# Reading Substitutions in a Minibinder Against a Hemerythrin Domain

The target is a hemerythrin domain-containing protein from Bryobacterales.

Target sequence: MAAVQKETGAGLIELLLGEHGCILALLRSMEQRLSSMGLAELKGCGAALEAVLQAHAVEEDQLLFASLDHAPPALEKALEAMCGEHEEMRRLLEELHTVRQSGRARSLLRRLMDLVREHFAVEERLLFGLVRERISEDRLRELGRHYARRRGVEAG

Starting minibinder: NKVKITFEELEKELEKAFDEIFDELFEDGNPEEIEKIIEKKMVEYVIKYIAVLKKKKKKKKKR

Co-folded model of the target and the binder:
């Protein structure tokens, strides 16, 4: 696995937008075949989403949102809502793991996919802009270097 | 040989890769294998995305 470079020059928000793009492409592929999937395929999609969403949410929570200590109350409420949506995604994934009927599995996966799209849209259209108002570009690049170490450092 | 792909082309390439994975693996494939392949594709995508960003930022630093 190739490591992400220690000094990418990209800020954390750009890196998270890259992850959004990847996850959205995955959702488009799943959407095209959602109605024809059986239970095993639906659970496989759930597992694939879990792998990318959990890692993505951890980076947002631990690097980006945690760096906004002492945000104004309105921004704090927005951040708490975003973290709550990450928890709801985990809950839907947990339900999908235990479900035994393809109809319910399909419904859960569709709800998860809709939640992810809505979550990303709010982040892209509102939250990241508010974050840029409070965190300098240089600091976002520093957080991007932390991201690179967490995701991409192989040796060491 | 620098990266010449745009963000839109990179996203289309990724989506096509996912389509092919689902077409082949869900017809006869192993769901656990699909999970690993998709994780690998995400890491590959982010690395390429970073490379595109670095090239764009180098071109724009001349402001």
């Amino acid at each position: 696995m190739a490591a992400v470079q220690k000094e990418t020059g990209a800020g954390l928000i750009e890196l998270l937008l890259g992850e959004h793009g990847c996850i959205l492409a995955l959702l488009r592929s799943m959407e095209q075949r959602l109605s024809s999937m059986g239970l095993a395929e639906l659970k496989g999609c759930g597992a694939a989403l879990e792998a990318v969403l959990q890692a993505h949410a951890v980076e947002e929570d631990q690097l980006l949102f945690a760096s906004l200590d002492h945000a104004p109350p309105a921004l704090e409420k927005a951040l708490e809502a975003m973290c709550g949506e990450h928890e709801e995604m985990r809950r839907l994934l947990e339900e999908l793991h235990t479900v035994r009927q393809s109809g319910r599995a399909r419904s859960l996966l569709r709800r998860l996919m809709d939640l992810v799209r809505e979550h990303f849209a709010v982040e892209e259209r509102l939250l990241f802009g508010l974050v840029r108002e409070r965190i300098s570009e240089d600091r976002l690049r520093e957080l991007g270097r932390h991201y690179a170490r967490r995701r991409g450092v192989e040796a060491g | 040989n620098k990266v010449k792909i745009t963000f839109e082309e990179l996203e289309k390439e990724l989506e096509k890769a996912f389509d092919e994975i689902f077409d082949e693996l869900f017809e006869d494939g192993n769901p656990e294998e699909i999970e690993k392949i998709i994780e690998k594709k995400m890491v590959e995508y982010v690395i390429k995305y970073i490379a595109v960003l670095k090239k764009k930022k180098k071109k724009k630093k001349k402001r």

Every structure and binding outcome here comes from prediction, and none from measurement.

## 1. F26Y

The binder's Phe26, on helix 1, rests against the target's Met37, Glu41 and Cys45. Which binds more strongly, F26Y or the starting design, our baseline?

Neither; they are predicted to be equivalent, so the baseline stays. Tyr26 keeps only the Glu41 contact, suggesting that the others contribute little.

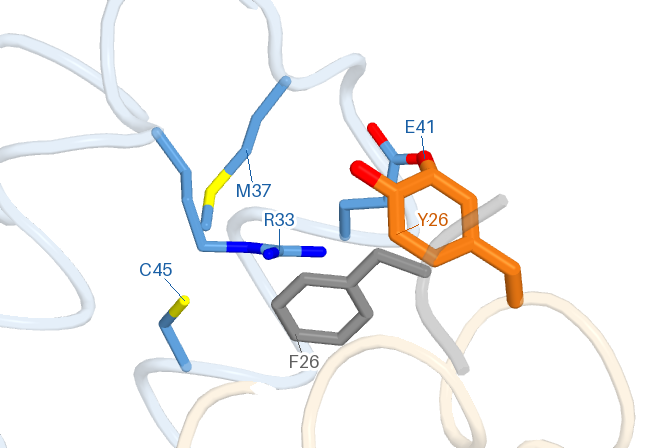
F26Y, with the old side chain gray, the new one orange, and target residues Arg33, Met37, Glu41 and Cys45 blue. Each close-up shows one of several predicted models, with close polar atoms joined by dashes; the description keeps to bonds found in a majority of the models.

## 2. L14W+E35F+Y45R

The binder's Leu14 touches target Cys22 and Ala25, its Glu35 touches Ala47, and its Tyr45 covers Gly18 and Cys22. What does L14W+E35F+Y45R do to binding?

It impairs predicted binding. The mutant cannot be placed reliably on the target. Added bulk or charge may fit poorly against these small residues, but no single substitution can be blamed.

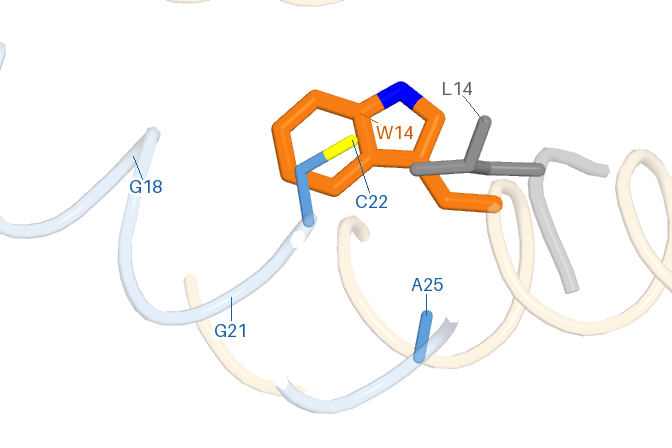
L14W beside target Gly18, Gly21, Cys22 and Ala25.

## 3. F18Q+Y49L+I50M

In the binder, Phe18 meets target Cys22, Ala25 and Leu26, Tyr49 meets target Leu17 and Gly18, and Ile50 meets target Thr8 and Leu15. Is a colleague right to think that F18Q+Y49L+I50M binds more poorly?

Yes, according to the prediction. No dependable arrangement emerges, perhaps because two aromatic rings leave the interface at once.

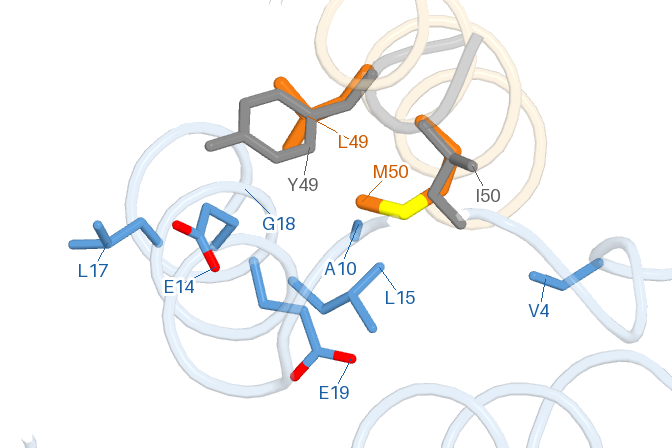
I50M and Y49L, overlaid on the baseline's pose, near target Glu14, Leu15, Leu17 and Gly18.

## 4. F22D+Y45S+I50L

The binder's Phe22 sits among target Leu26, Ser29, Met30, Arg33 and Cys45. F22D+Y45S+I50L replaces it, along with the side chains over target Gly18 and Leu15. Which ranks higher, mutant or baseline?

The baseline is predicted to bind more strongly. The mutant's position is uncertain; a carboxylate in a largely nonpolar patch is one plausible cost, and the lost tyrosine ring another.

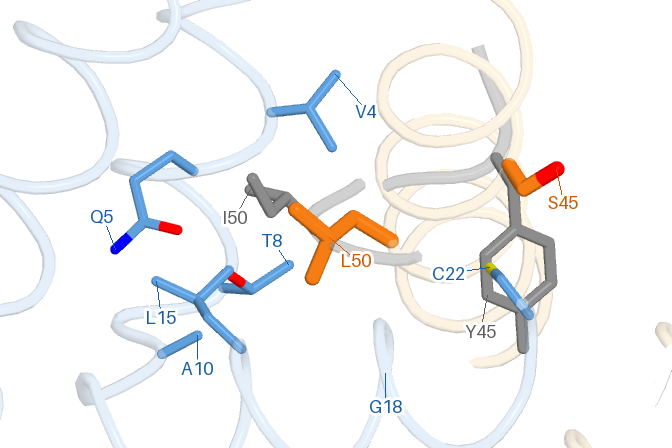
I50L and Y45S near target Thr8, Leu15, Gly18 and Cys22.

## 5. D19S

The binder's Asp19 forms a hydrogen bond with target Ser29 and a salt bridge with Arg33. Briefly, how does D19S affect binding?

It has no clear predicted effect, and Asp19 stays. Ser19 hydrogen-bonds to Arg33, which may offset the lost interactions in this design.

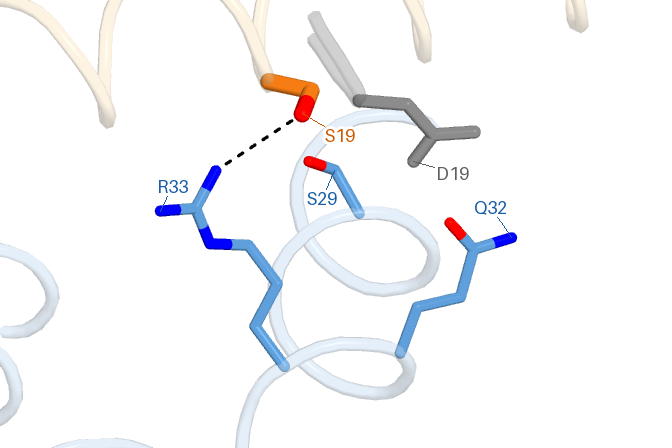
D19S with target Ser29, Gln32 and Arg33.

## 6. I47L

Ile47, on the binder's helix 2, only grazes target Val4. Is it true that I47L weakens binding?

No, predicted binding is comparable, and the substitution is not kept. Leu47 settles against Val4, but this contact near the target's chain end seems to be worth little.

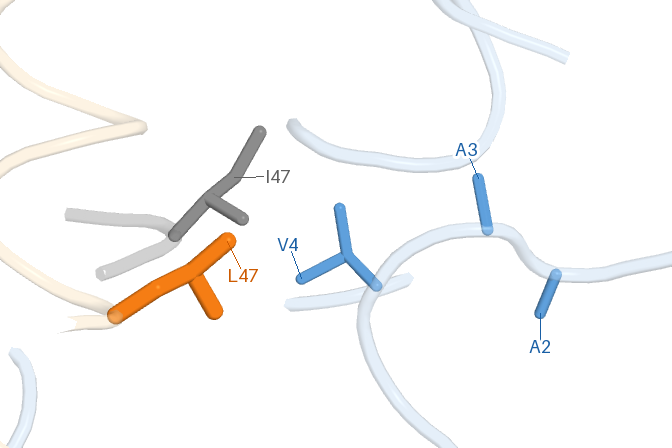
I47L near target Ala2, Ala3 and Val4.

## 7. I38Q

The binder's Ile38 lies against target Leu26 and Ala48. How does I38Q rank against the baseline?

The baseline appears stronger in the prediction, and the mutant finds no well-defined placement. Glutamine's amide needs hydrogen-bond partners, which this nonpolar patch probably cannot supply.

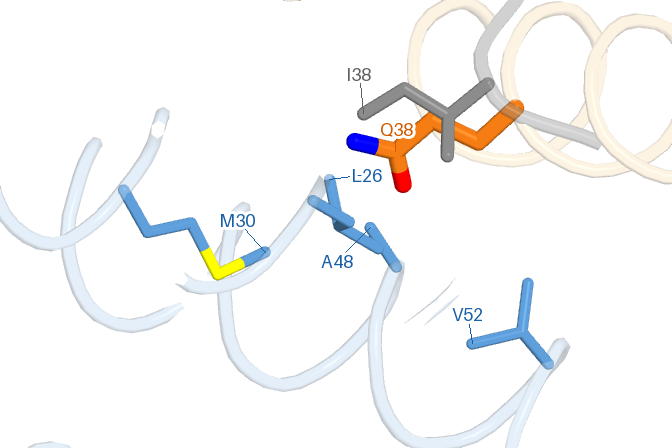
I38Q among target Leu26, Met30, Ala48 and Val52.

## 8. Y49D

The ring of the binder's Tyr49 covers target Leu17 and Gly18. What happens to binding with Y49D?

It is predicted to weaken, with no trustworthy complex to inspect. Glycine leaves a flat stretch of helix that a ring can cover, and a short, charged aspartate is probably a poor replacement.

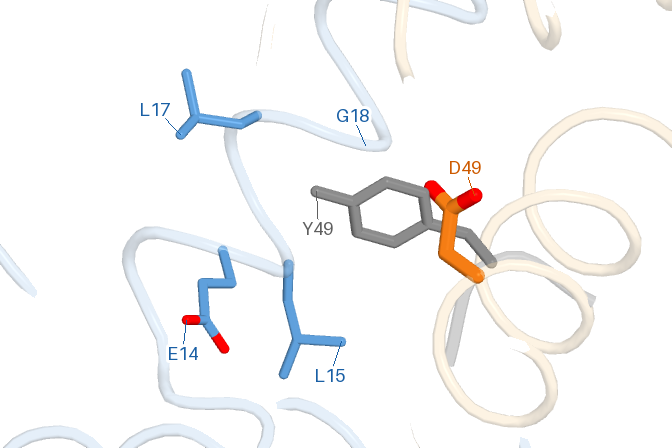
Y49D beside target Glu14, Leu15, Leu17 and Gly18.

## 9. I38R

I38R puts a long, charged side chain where the binder's isoleucine meets target Leu26 and Ala48. A colleague expects poorer binding; do you agree?

The prediction sides with the colleague. As with glutamine, the binding geometry is unresolved, so both mutants suggest that this site favors a nonpolar side chain.

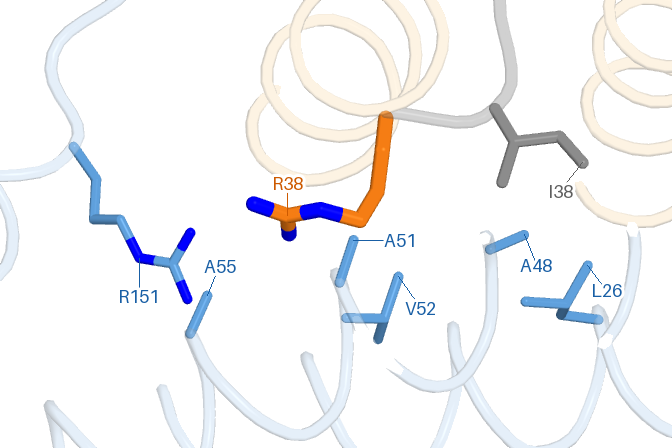
I38R with target Leu26, Ala48, Val52 and Arg151.

## 10. L25F

Leu25, on the binder's helix 1, makes no consistent contact with the target. Which binds more strongly, L25F or the baseline?

The mutant is predicted to be far stronger and becomes the baseline. Phe25 reaches target Gly44, where the absence of a side chain probably lets the ring lie close to the backbone and extend the interface.

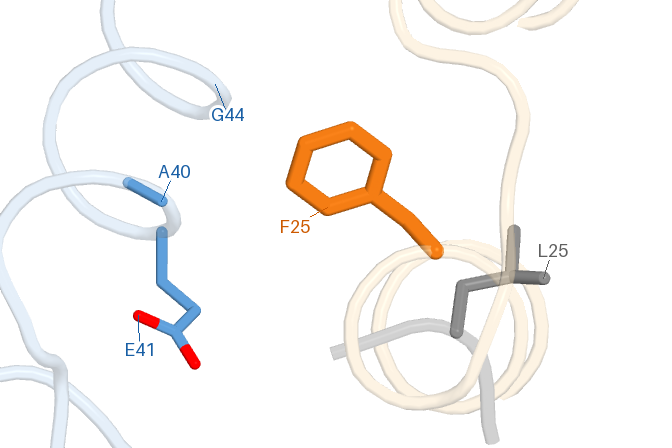
L25F near target Ala40, Glu41 and Gly44.

## 11. Y45V

The binder's Tyr45 now spans target Gly18, Gly21 and Cys22. What is the effect of Y45V?

Predicted binding falls sharply, and the mutant cannot be positioned with confidence. Valine is nonpolar, but probably too short to cover the shallow surface left by two glycines.

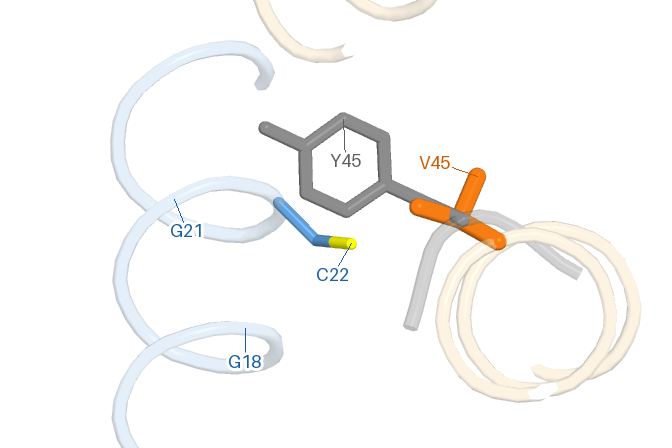
Y45V facing target Gly18, Gly21 and Cys22.

## 12. E15A

The binder's Glu15 lies along target Arg28 and forms a salt bridge with it. Is a colleague correct that E15A binds more poorly?

Yes, far more poorly in the prediction. Ala15 merely brushes target Ser29, and losing both the charge pair and the packing against Arg28 is the likely cause.

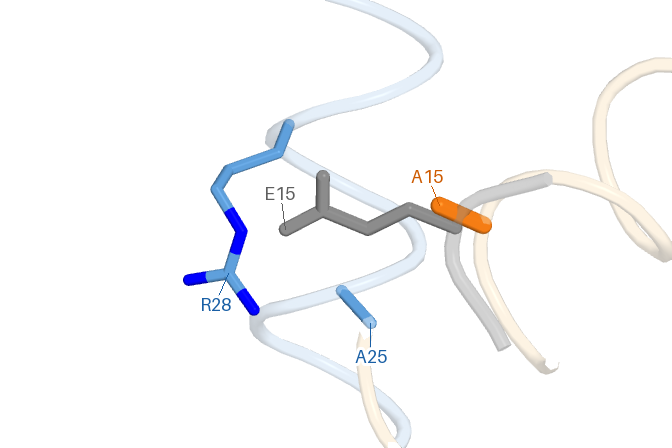
E15A with target Ala25 and Arg28.

## 13. L14F+E15D+V46R

In the binder, Leu14 contacts target Cys22 and Ala25, Glu15 pairs with target Arg28, and Val46 meets target Leu15, Gly18 and Glu19. Where does L14F+E15D+V46R rank?

Below the baseline in predicted binding. Asp15 keeps the salt bridge, but Phe14 hardly reaches Cys22, and Arg46 lies against target Tyr147 and the similarly charged Arg151. The binder shifts, gaining hydrogen bonds to the target backbone while its Phe25 leaves Gly44 and its Met42 leaves target Glu19 and Ile23. Repulsion and lost packing may both contribute.

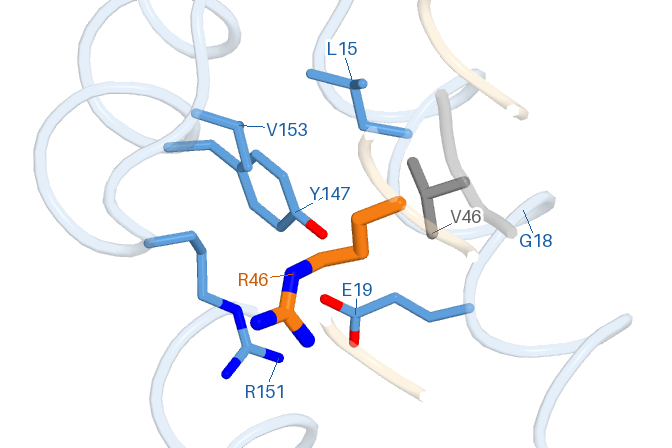
V46R among target Leu15, Glu19, Tyr147 and Arg151.

## 14. F25L+F26Y+I47V

The binder's Phe25 covers target Gly44, its Phe26 touches Arg33, Met37 and Glu41, and its Ile47 touches Val4. In short, what does F25L+F26Y+I47V do?

It greatly impairs predicted binding and leaves the placement uncertain. Undoing L25F is the likeliest cause, given that substitution's effect alone, though the other two may add to it.

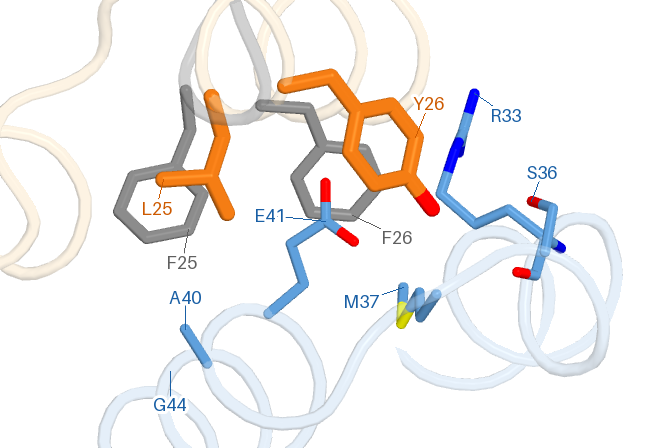
F26Y and F25L near target Arg33, Met37, Glu41 and Gly44.

## 15. Y45R+V46A+K54L

The binder's Tyr45 and Val46 cover the target helix around Gly18, while its Lys54 hydrogen-bonds to the backbone of target Glu7. Would you back a colleague who says Y45R+V46A+K54L binds more weakly?

The prediction does, by a wide margin, and gives no reliable contacts. The result fits a need for the ring at position 45, without isolating it.

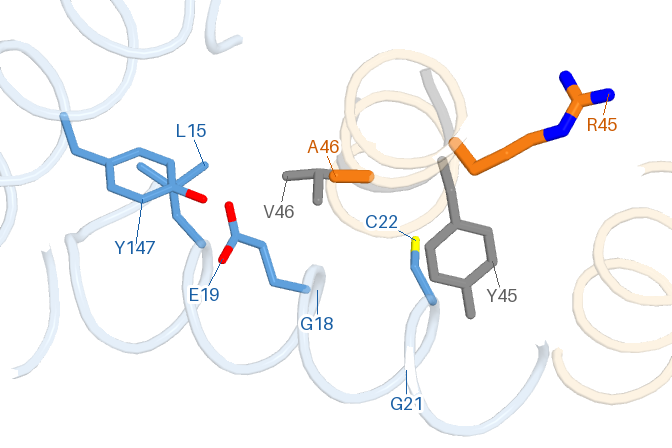
V46A and Y45R beside target Leu15, Gly18, Glu19, Gly21 and Cys22.

## 16. D19S

With Phe25 in the baseline, the binder's Asp19 still engages target Ser29 and Arg33. Which is stronger now, D19S or the baseline?

The baseline is predicted to be far stronger. Ser19 has only a backbone hydrogen bond with Arg33, while the binder's Phe22 loses target Ser29 and its Ile50 loses target Thr8. These wider losses may explain why a substitution tolerated in one background is costly in another.

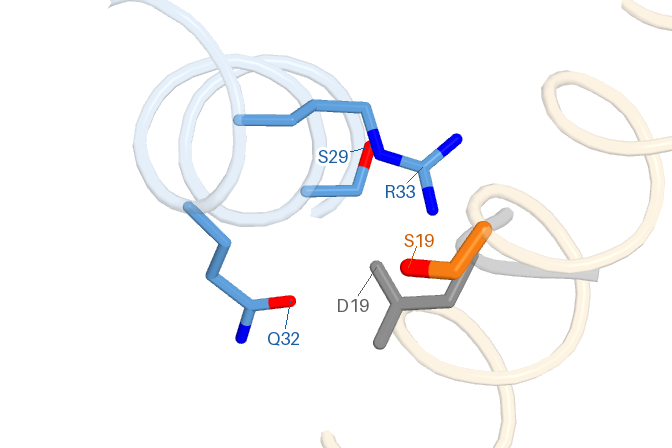
D19S beside target Ser29, Gln32 and Arg33.

## 17. F22L+F26A+E35I

The binder's Phe22 and Phe26 cover a target patch that includes Leu26, Met30, Met37 and Cys45. Its Glu35 touches target Ala47 and Ala51, close to the negative Glu50. How does binding respond to F22L+F26A+E35I?

It is predicted to improve, and all three substitutions join the baseline. Leu22 retains target Ser29, Met30 and Arg33, Ala26 just skims target Glu41, and Ile35 covers target Ala47, Ala48 and Ala51. The binder's Ile50 loses target Thr8. Trading repulsion for nonpolar packing at position 35 may outweigh the losses, but none of the three is tested alone.

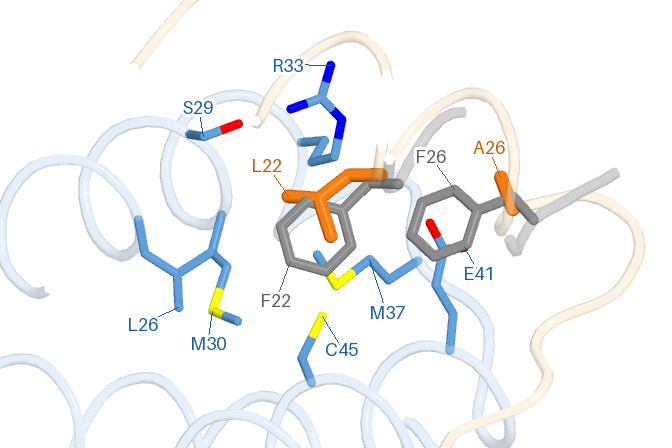
F22L and F26A near target Leu26, Met30, Arg33, Met37, Glu41 and Cys45.

## 18. E11L+E15Q+Y45S

Target Arg28 is lightly touched by the binder's Glu11 and paired with its Glu15, while its Tyr45 spans target Gly18, Gly21 and Cys22. Is E11L+E15Q+Y45S weaker, as a colleague suspects?

Yes, predicted binding is much weaker. Leu11 reaches target Gly21 and Gln15 hydrogen-bonds to Arg28, but the salt bridge is gone. Ser45 scarcely meets Cys22, which the binder's Phe18 also leaves. The new contacts apparently cannot replace the ring and the charge pair.

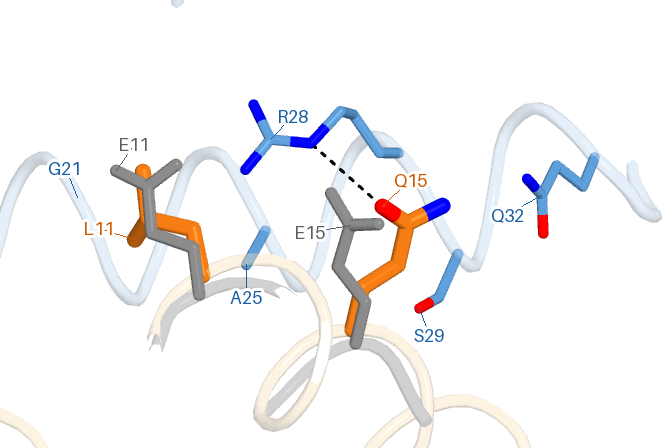
E15Q and E11L with target Gly21, Ala25, Arg28 and Ser29.

## 19. P31V

Pro31, at the start of the binder's helix 2, has no lasting target contact. Which binds more strongly, P31V or the baseline?

The mutant is predicted to be stronger and is kept. Val31 only brushes target Gly44 and Ala47. Elsewhere, the binder's Glu11 gains a salt bridge to target Arg28, and its Ile47 and Ile50 gain target Val4 and Thr8, while contacts with target Val153 disappear. The local contacts hardly explain the gain; a subtle reseating of the helices might.

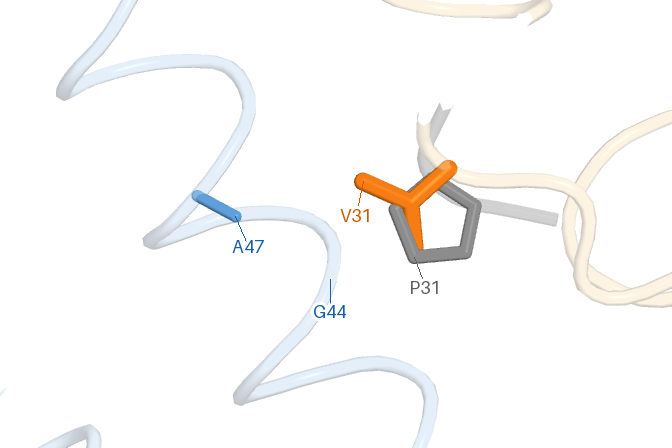
P31V near target Gly44 and Ala47.

## What the predictions favor

The best design carries F22L+L25F+F26A+P31V+E35I. It is predicted to bind far more strongly than the starting design, through a confidently modelled interface.

Final sequence: NKVKITFEELEKELEKAFDEILDEFAEDGNVEEIIKIIEKKMVEYVIKYIAVLKKKKKKKKKR

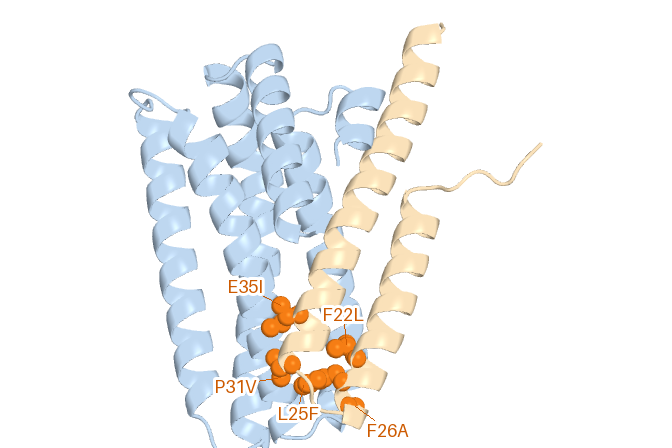
The final complex, with the target pale blue, the binder pale orange, and side chains that differ from the start as orange spheres.

The predictions favor aromatic rings over this target's exposed glycines: binder Phe25 on Gly44, Tyr45 on Gly18 and Gly21, and Tyr49 on Gly18. They also favor a nonpolar side chain at binder position 38, against target Leu26, and acidic ones at positions 15 and 19, facing target Arg28 and Arg33. The preference for Asp19 appears only once Phe25 is present.

Valine is favored over proline at binder position 31, while Leu22, Ala26 and Ile35 are supported only as a group. The binder's Leu14, Phe18, Met42, Val46 and Ile50 supply further nonpolar packing, though their individual worth is untested.

The predictions argue against shrinking the rings that cover glycines, putting polar or charged groups at position 38, and removing the salt bridges at positions 15 and 19. More tentatively, they also discourage a positive charge beside target Arg151.